# Mutational analysis of a nanobody against an Acidobacteriota transporter

The target is a transporter from Acidobacteriota: MTQLRCALLGAATLLCMAQMRAQTPTVETPEANPGRPTVSTPATLTPVGYLQFENGGLYAQTSPEFKTRFGINQVTKLAVTSRLQLLALSEPFVHATGAEVSGDRPGEVFAGLQAVALSGTGHTPTVSLSYIRRLYESPAPEIDIGTFRQSALFLVSNDLGGFHFDVNGVFSEQAEGTVRRGQFGQTLSVSHPLARFTISGELWHFTQPLTRGNAVGNLWAGSYPIRKNLVVDAGFDHGLTSTSTHWEEFAGFTYVLPHRLWGGREKH

The starting binder is a nanobody, numbered sequentially along its chain: EVKLVESGGGLVQPGGSLRLSCAASGSSFSFNFMGWYRQTPGKQRDLVADILSSGGTDYGDSVKGRFTISRDNTKNTVYLQMNSLKPEDTAVYYCYGKLSKGRKYWGQGTQVTVSS

This is the structural model for those sequences.
Amino acid sequence: MTQLRCALLGAATLLCMAQMRAQTPTVETPEANPGRPTVSTPATLTPVGYLQFENGGLYAQTSPEFKTRFGINQVTKLAVTSRLQLLALSEPFVHATGAEVSGDRPGEVFAGLQAVALSGTGHTPTVSLSYIRRLYESPAPEIDIGTFRQSALFLVSNDLGGFHFDVNGVFSEQAEGTVRRGQFGQTLSVSHPLARFTISGELWHFTQPLTRGNAVGNLWAGSYPIRKNLVVDAGFDHGLTSTSTHWEEFAGFTYVLPHRLWGGREKH
Amino acid sequence: EVKLVESGGGLVQPGGSLRLSCAASGSSFSFNFMGWYRQTPGKQRDLVADILSSGGTDYGDSVKGRFTISRDNTKNTVYLQMNSLKPEDTAVYYCYGKLSKGRKYWGQGTQVTVSS
């Protein structure tokens, strides 16, 4: 069981090392701030000075672009201040069948940042802006919303009566060959505790400007905090339009490495 | 809105004990994380202890072995048993609660004074 969790795709070595380092005395264990598994990104940042790893496997079936697709995804986050966070995103492994480009290959690589415009308190939401740019293009088939060359996001998060809301507005430059088109997306996720789990539901919509369509779907997931700095999740996404992938199933984790990269002791 | 209310603070002699309680009111759900921070004048809040709804705990180095955190999920209440108290433990103790996604909610604090 423990070895299987450590061997889970994409980050097994880092997870095993982090498990060992999590036993090193610190003033306080950093708290995970999961962005997975929803499409919506939270407007709040991860703990300042700590690396957060978000890794998972996603199996998709029945899409206009492929028969099946399995990808390992990763997002690495580092908040450098209480208002600025760096991002690195990739799919280190993609396996596709029934696509123009089938077989095994790496997916795309992105880098970006997220800046907090308004820090939420009480009933006031947290508002952030994010910018993400593609660094490596892959011929692997894309899921539903396609790929993008660059993207700007408007992020809002708030809490109401035990419900947590994440709302994103997404504006992307999509490209295929020499064609470039603007994409608009909008997402809403809602989360609530259920016993020791957190249950999330999400509705997402993206235009598909390169194919003149729209994709809409819904996602349902559960997450469980194994430790303060380690949360696991699993769930599914169901396409609601013929232009969407019919089914996606996923599982993964969010882990904060319990060693601050710079400065002295963390303070609250 | 959900409110956290601390109780059990007070004045105690060195070597004595106190039990702090914190109840979440106005809530039909349990927090994923609950715990305690403390603050002395002119300093930032330090972790004392926290506990997951699943039972996992984390303690500050200066209180490990002397303080015990526990919770009752059905009452949405967290407790801090403080034994072998020292003058250095004098502070305002703040309760907090948090969902896996979302912000921390804070209580208004309760004073603990350890003095002969």
């Amino acid at each position: 069981m423990t070895q299987l969790r450590c061997a889970l795709l994409g980050a097994a070595t880092l997870l095993c090392m982090a498990q060992m380092r999590a036993q090193t005395p610190t003033v306080e264990t950093p708290e995970a701030n999961p962005g997975r598994p929803t499409v919506s990104t939270p407007a709040t940042l991860t703990p300042v000075g700590y690396l957060q790893f978000e890794n998972g496997g996603l199996y998709a079936q029945t899409s206009p672009e492929f028969k099946t697709r399995f990808g390992i995804n990763q997002v690495t986050k580092l908040a450098v201040t209480s208002r600025l966070q760096l991002l690195a995103l990739s799919e280190p492994f993609v396996h596709a069948t029934g696509a123009e480009v089938s077989g095994d290959r790496p997916g795309e690589v992105f880098a970006g940042l997220q800046a907090v415009a308004l820090s939420g308190t009480g009933h006031t939401p947290t508002v952030s802006l994010s910018y993400i740019r593609r660094l490596y293009e892959s011929p692997a088939p894309e899921i539903d919303i396609g790929t993008f060359r660059q993207s700007a996001l408007f992020l809002v998060s708030n809490d109401l009566g035990g419900f947590h809301f994440d709302v994103n507005g997404v504006f992307s430059e999509q490209a295929e060959g020499t064609v470039r088109r603007g994409q608009f997306g909008q997402t809403l996720s809602v989360s609530h505790p259920l016993a020791r789990f957190t249950i999330s539901g999400e509705l997402w919509h993206f235009t598909q400007p390169l194919t003149r369509g729209n994709a809409v779907g819904n996602l349902w997931a559960g997450s469980y905090p194994i430790r303060k700095n380690l949360v696991v999740d699993a769930g599914f996404d169901h396409g609601l339009t013929s232009t969407s992938t019919h089914w996606e199933e996923f599982a993964g984790f969010t882990y904060v490495l319990p060693h601050r990269l710079w400065g002295g002791r963390e303070k609250h | 809105e959900v409110k956290l209310v601390e109780s059990g603070g007070g004045l105690v002699q060195p070597g004595g004990s106190l039990r702090l309680s914190c109840a979440a009111s106005g809530s039909s759900f349990s927090f994923n994380f609950m715990g305690w921070y403390r603050q002395t004048p002119g300093k930032q809040r330090d972790l004392v202890a926290d506990i997951l709804s699943s039972g996992g705990t984390d303690y500050g180095d200066s209180v490990k072995g002397r303080f015990t955190i526990s919770r009752d999920n059905t009452k949405n209440t967290v407790y801090l048993q403080m034994n072998s108290l020292k003058p250095e433990d004098t502070a305002v103790y703040y309760c907090y609660g948090k969902l896996s996604k979302g912000r921390k909610y804070w209580g208004q604090g309760t004073q603990v004074t350890v003095s002969s």

All structures and binding effects described here are predicted by computation, and none has been measured in the laboratory.

## 1. p.Ser54Phe and p.Gly102Arg

In the starting binder, Ser54 of CDR2 grazes target Arg196, Tyr224 and Pro225, while Gly102 of CDR3 brushes target Asp159 and His164. The complex bearing both mutations is likely much looser than the original, which remains the current lead. The candidate cannot be placed reliably on the target. Either large side chain may crowd a site suited to a small one.

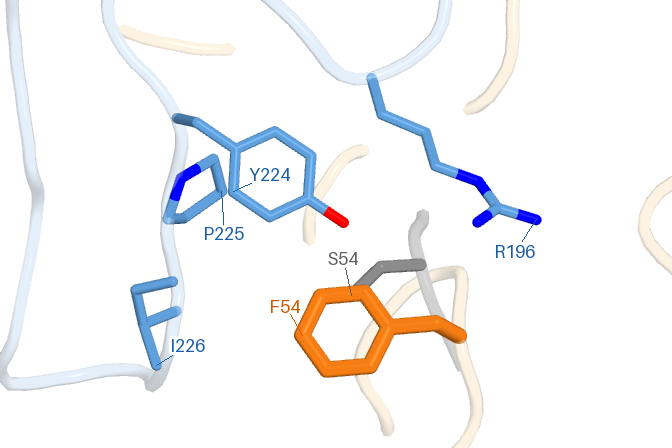
p.Ser54Phe beside target Arg196, Tyr224 and Pro225, with the old side chain in gray, the new in orange and target residues in blue. These views use one predicted model apiece and draw its polar contacts as dashes; the text follows the consensus of the predictions, so the two can differ.

## 2. p.Leu52Asp and p.Ser53Asn

Within CDR2, Leu52 rests against target Arg227, and Ser53 just reaches target Arg196. Introduced together, these mutations are a predicted setback for binding. Asn53 leans on Arg196, but Asp52 finds no lasting partner. Leucine may suit the hydrocarbon stem of Arg227 better than a short acid does, despite the attraction of opposite charges.

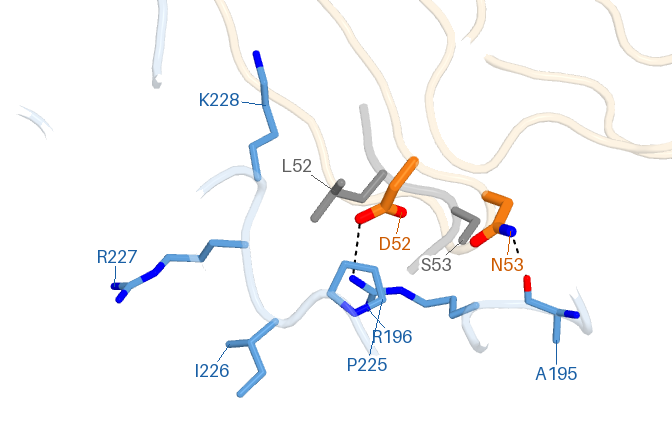
p.Leu52Asp and p.Ser53Asn with target Arg196, Arg227 and Lys228.

## 3. p.Ser53Asp and p.Lys98Ile

Ser53 makes only glancing contact with target Arg196, whereas Lys98 in CDR3 forms a salt bridge with target Glu31. This candidate's predicted affinity is far lower than the current lead's, and no dependable binding geometry emerges. Isoleucine cannot pair with the glutamate, a plausible cause, although Asp53 may contribute.

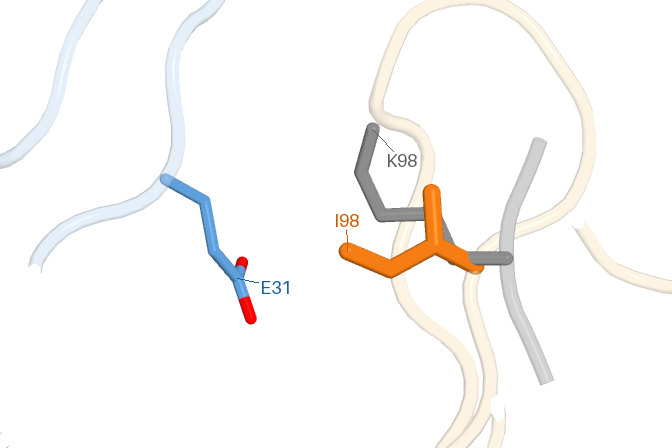
p.Lys98Ile next to target Glu31.

## 4. p.Phe33Gly and p.Arg103Thr

Phe33 in CDR1 lies against target Lys228. Arg103 in CDR3 hydrogen-bonds to target Asn158 and the backbone of Gly122 and Thr124, and holds Asp159 through a salt bridge and a backbone hydrogen bond. The mutated complex is likely looser than that of the current lead. Gly33 has no persistent contact, and Thr103 only skims target Gly120, Gly122 and Asp159. New contacts from binder Ser54 and Leu99 apparently cannot replace the aromatic ring and polar network.

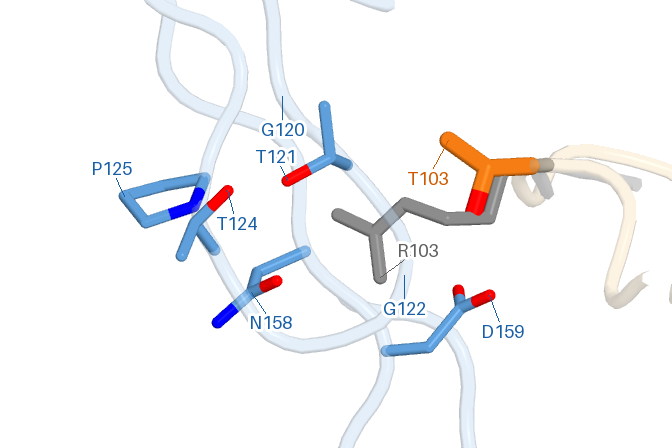
p.Arg103Thr among target Gly122, Thr124, Asn158 and Asp159.

## 5. p.Asn32Arg and p.Ser54Asn

Asn32 in CDR1 lightly touches target Arg196, Phe197 and Thr198, and Ser54 sits at the edge of target Arg196, Tyr224 and Pro225. The pair is expected to weaken binding. Yet Arg32 forms a salt bridge with target Glu31 and meets Pro225, while Asn54 hydrogen-bonds to the backbone of target Pro225 and Ile226. These apparent gains leave the outcome unexplained.

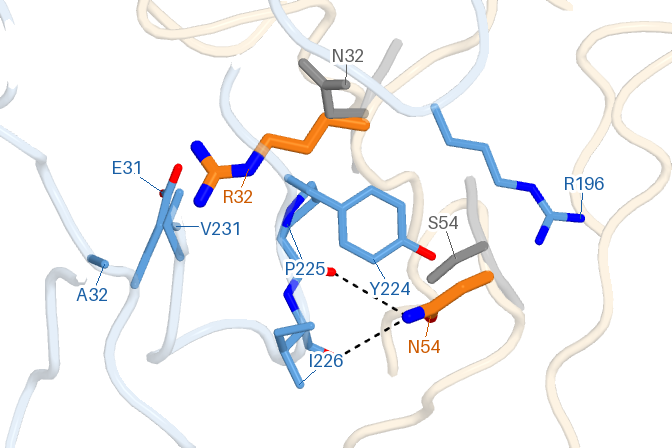
p.Asn32Arg and p.Ser54Asn with target Glu31, Pro225 and Ile226.

## 6. p.Ser54Ile and p.Lys104Glu

Ser54 borders target Arg196, Tyr224 and Pro225, and Lys104 in CDR3 makes a second salt bridge to target Glu31. Affinity is predicted to fall far below that of the current lead, and the candidate's placement is uncertain. Glu104 would turn attraction into repulsion. Position 54 may also lack room, since all three larger replacements occur in poorer candidates, though never alone.

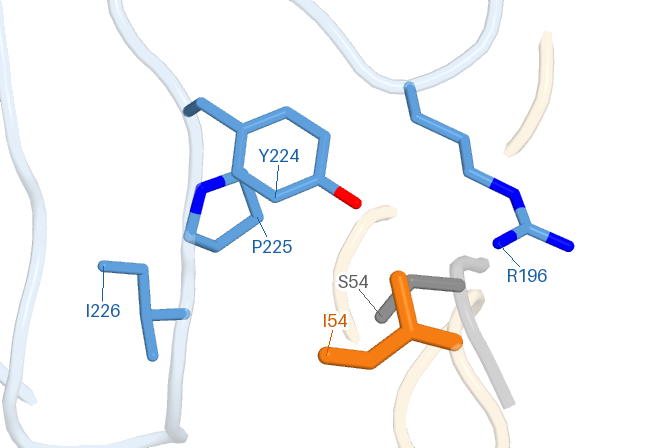
p.Ser54Ile beside target Arg196, Tyr224 and Pro225.

## 7. p.Tyr96Trp and p.Leu99Met

In CDR3, Tyr96 has no consistent target partner, while Leu99 lies against target Gly162 and Pro193. The complex bearing these mutations is likely tighter, and this candidate becomes the current lead. The binder shifts its position, with Trp96 reaching target Glu31 and Lys228. Met99 keeps the leucine's contacts and adds target Asp159, Phe163 and His164. Broader packing at either position could outweigh losses elsewhere, including that between binder Phe33 and target Lys228.

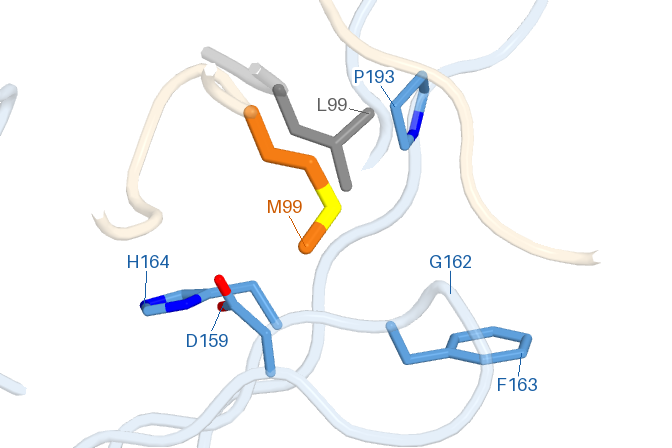
p.Leu99Met with target Asp159, Gly162, Phe163, His164 and Pro193.

## 8. p.Ser30Asn and p.Asp50Glu

Ser30 in CDR1 grazes target Pro193, and Asp50 in CDR2 forms a salt bridge with target Lys228. Introduced into the current lead, these mutations are a modelled setback for binding. Asn30 adds only a faint contact with target Ala195. Glu50 preserves the salt bridge but comes close to target Glu28, so the longer acid may introduce repulsion without gaining a partner.

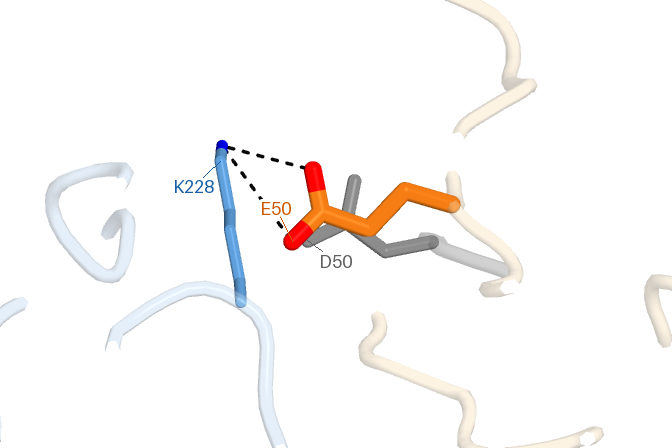
p.Asp50Glu next to target Lys228.

## 9. p.Phe33Trp and p.Met99Asp

Phe33 now contacts target Glu31 and Pro225, while Met99 spans target Asp159, Gly162, Phe163, His164 and Pro193. This candidate has a much lower predicted affinity than the current lead and no trustworthy bound arrangement. Asp99 would set a negative charge beside target Asp159 in place of nonpolar packing, and Trp33 may be too large for its site.

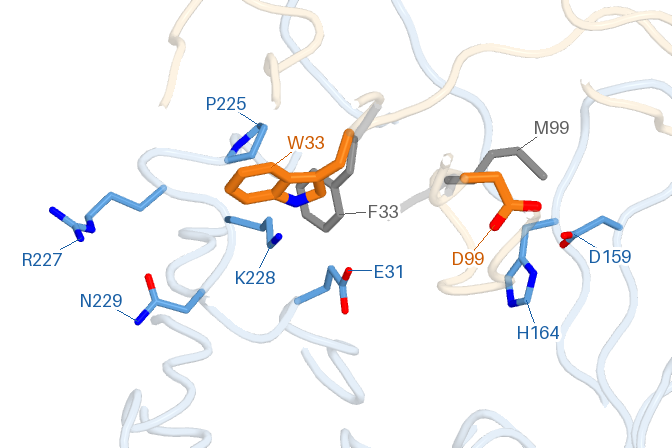
p.Phe33Trp and p.Met99Asp, overlaid on the current lead's pose, with target Glu31, Asp159, His164 and Pro225.

## 10. p.Leu52Glu and p.Ser100Trp

Leu52 nestles against target Pro225, Arg227 and Lys228, and Ser100 in CDR3 touches target Thr198. The resulting complex is likely far looser than that of the current lead. Glu52 retains Arg227 and hydrogen-bonds to the Lys228 backbone, while Trp100 meets target Pro34, Thr198, Ser223 and Val231. The binder moves, and its Ser53 loses target Arg196. The bulky indole may force this displacement, or an acid may again be a poor substitute for Leu52.

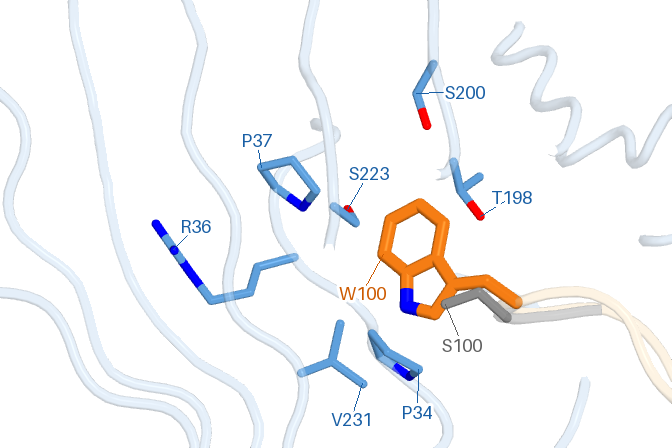
p.Ser100Trp among target Pro34, Thr198, Ser223 and Val231.

## 11. p.Ser28Tyr and p.Lys101Arg

Ser28 in CDR1 hydrogen-bonds to the backbone of target Gly161. Lys101 in CDR3 hydrogen-bonds to target Thr38 and lies along His164, which it also binds through its own backbone. Together the mutations are a predicted improvement for binding, and both pass into the current lead.

Tyr28 only brushes target Gly161, Gly162 and His192. Arg101 still engages Thr38 and His164, and adds a salt bridge to target Asp166, packing with Pro42, and hydrogen bonds to the Pro34 and Gly35 backbone. Its guanidinium group can serve several acceptors at once, making it the likelier, though unproven, source of the gain.

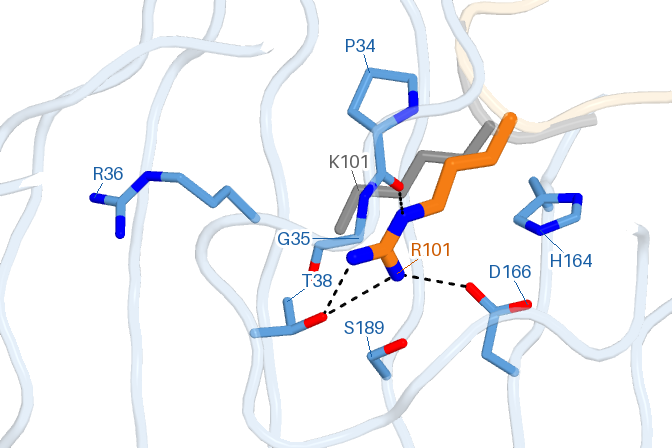
p.Lys101Arg with target Pro34, Gly35, Thr38, His164 and Asp166.

## 12. p.Ser30Phe and p.Asp58Tyr

Ser30 rests on target Pro193, and Asp58 in CDR2 makes marginal contact with target Thr29. The candidate's computed affinity is lower than the current lead's. Phe30 still touches only Pro193, while Tyr58 lies against target Thr29, Arg227 and Lys228 and hydrogen-bonds to the Lys228 backbone. The contacts offer no clear reason for the decline.

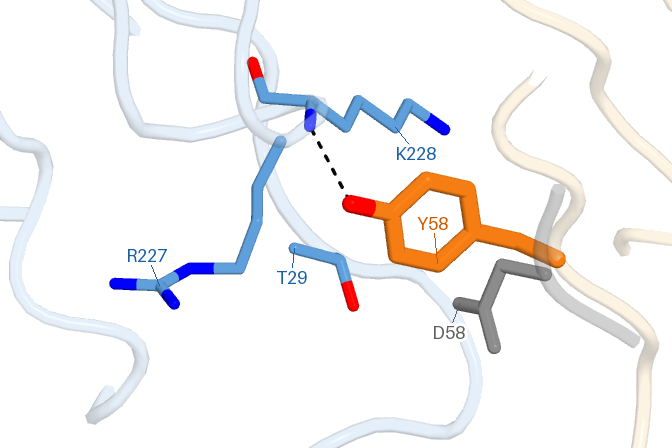
p.Asp58Tyr beside target Thr29, Arg227 and Lys228.

## 13. p.Met99Leu and p.Ser100Leu

Met99 contacts target Asp159, Gly162, His164 and Pro193, while Ser100 merely skirts target Ala32, Asn33, Pro34 and Thr198. With both mutations the complex is likely tighter, and this candidate takes over as the current lead. The restored Leu99 keeps only Asp159 and Pro193, but Leu100 settles against Pro34, Thr198 and target Val231. Leucine plausibly fills this largely nonpolar site better than serine, without the bulk of tryptophan.

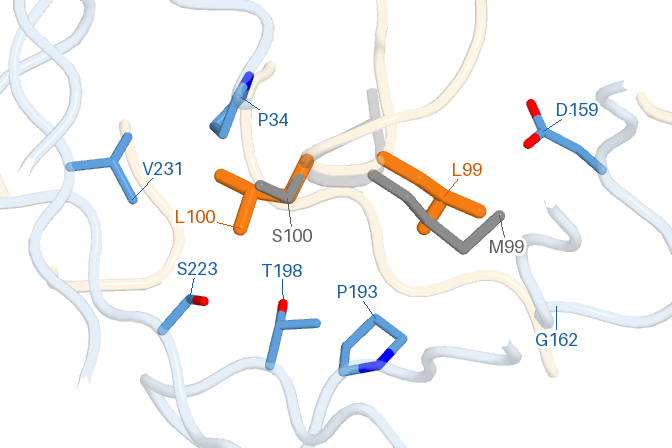
p.Met99Leu and p.Ser100Leu with target Pro34, Asp159, Pro193, Thr198 and Val231.

## 14. p.Leu99Trp and p.Arg101Asn

Leu99 touches target Asp159 and Pro193, while Arg101 engages target Pro34, Thr38, Ser40, Pro42, His164 and Asp166. These mutations are predicted to be a major setback for binding. Trp99 adds only target Gly162, and Asn101 retains only His164. Loss of the arginine's salt bridge and side-chain hydrogen bonds is the probable cause, although Trp99 may share responsibility.

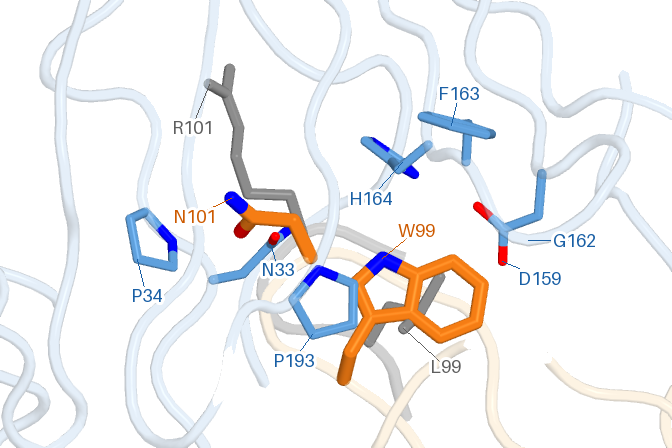
p.Leu99Trp and p.Arg101Asn with target Pro34, Asp159, Gly162, His164 and Pro193.

## The final design and the target's preferences

Candidate 13 is the best overall, with a confidently modelled interface and far stronger predicted binding than the starting nanobody. It carries p.Ser28Tyr, p.Tyr96Trp, p.Ser100Leu and p.Lys101Arg: EVKLVESGGGLVQPGGSLRLSCAASGSYFSFNFMGWYRQTPGKQRDLVADILSSGGTDYGDSVKGRFTISRDNTKNTVYLQMNSLKPEDTAVYYCWGKLLRGRKYWGQGTQVTVSS

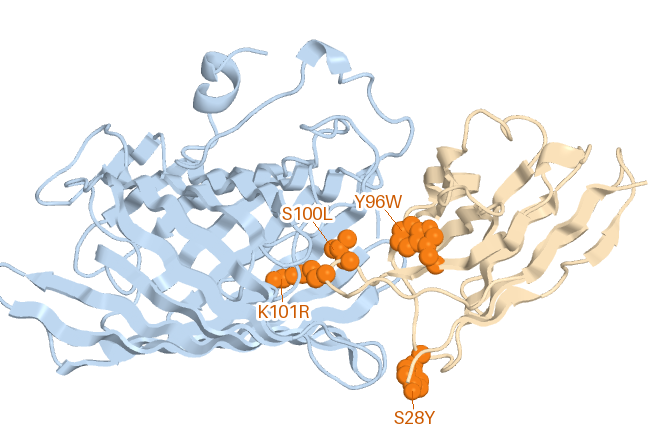
The final complex, with the target in pale blue, the binder in pale orange and side chains that differ from the start as orange spheres.

Because every candidate changes two residues, preferences at individual positions are inferred. The predictions favor a CDR3 with long, basic side chains: Lys98 and Lys104 near target Glu31, Arg101 at target Asp166 and the Pro34–Pro42 loop, and Arg103 near target Asn158 and Asp159. Between them, medium-sized nonpolar residues fit best, with leucine or methionine at 99 against target Pro193, and Leu100 against target Pro34, Thr198 and Val231. Around target Pro225–Lys228, the models favor Phe33, Leu52 and Trp96 for packing, the short Asp50 for a salt bridge, and a small serine at 54.

The predictions argue against removing the CDR3 positive charges, placing acids at 52, 99 or 104, lengthening Asp50, enlarging Ser30 or Ser54, and introducing tryptophan at 33, 99 or 100.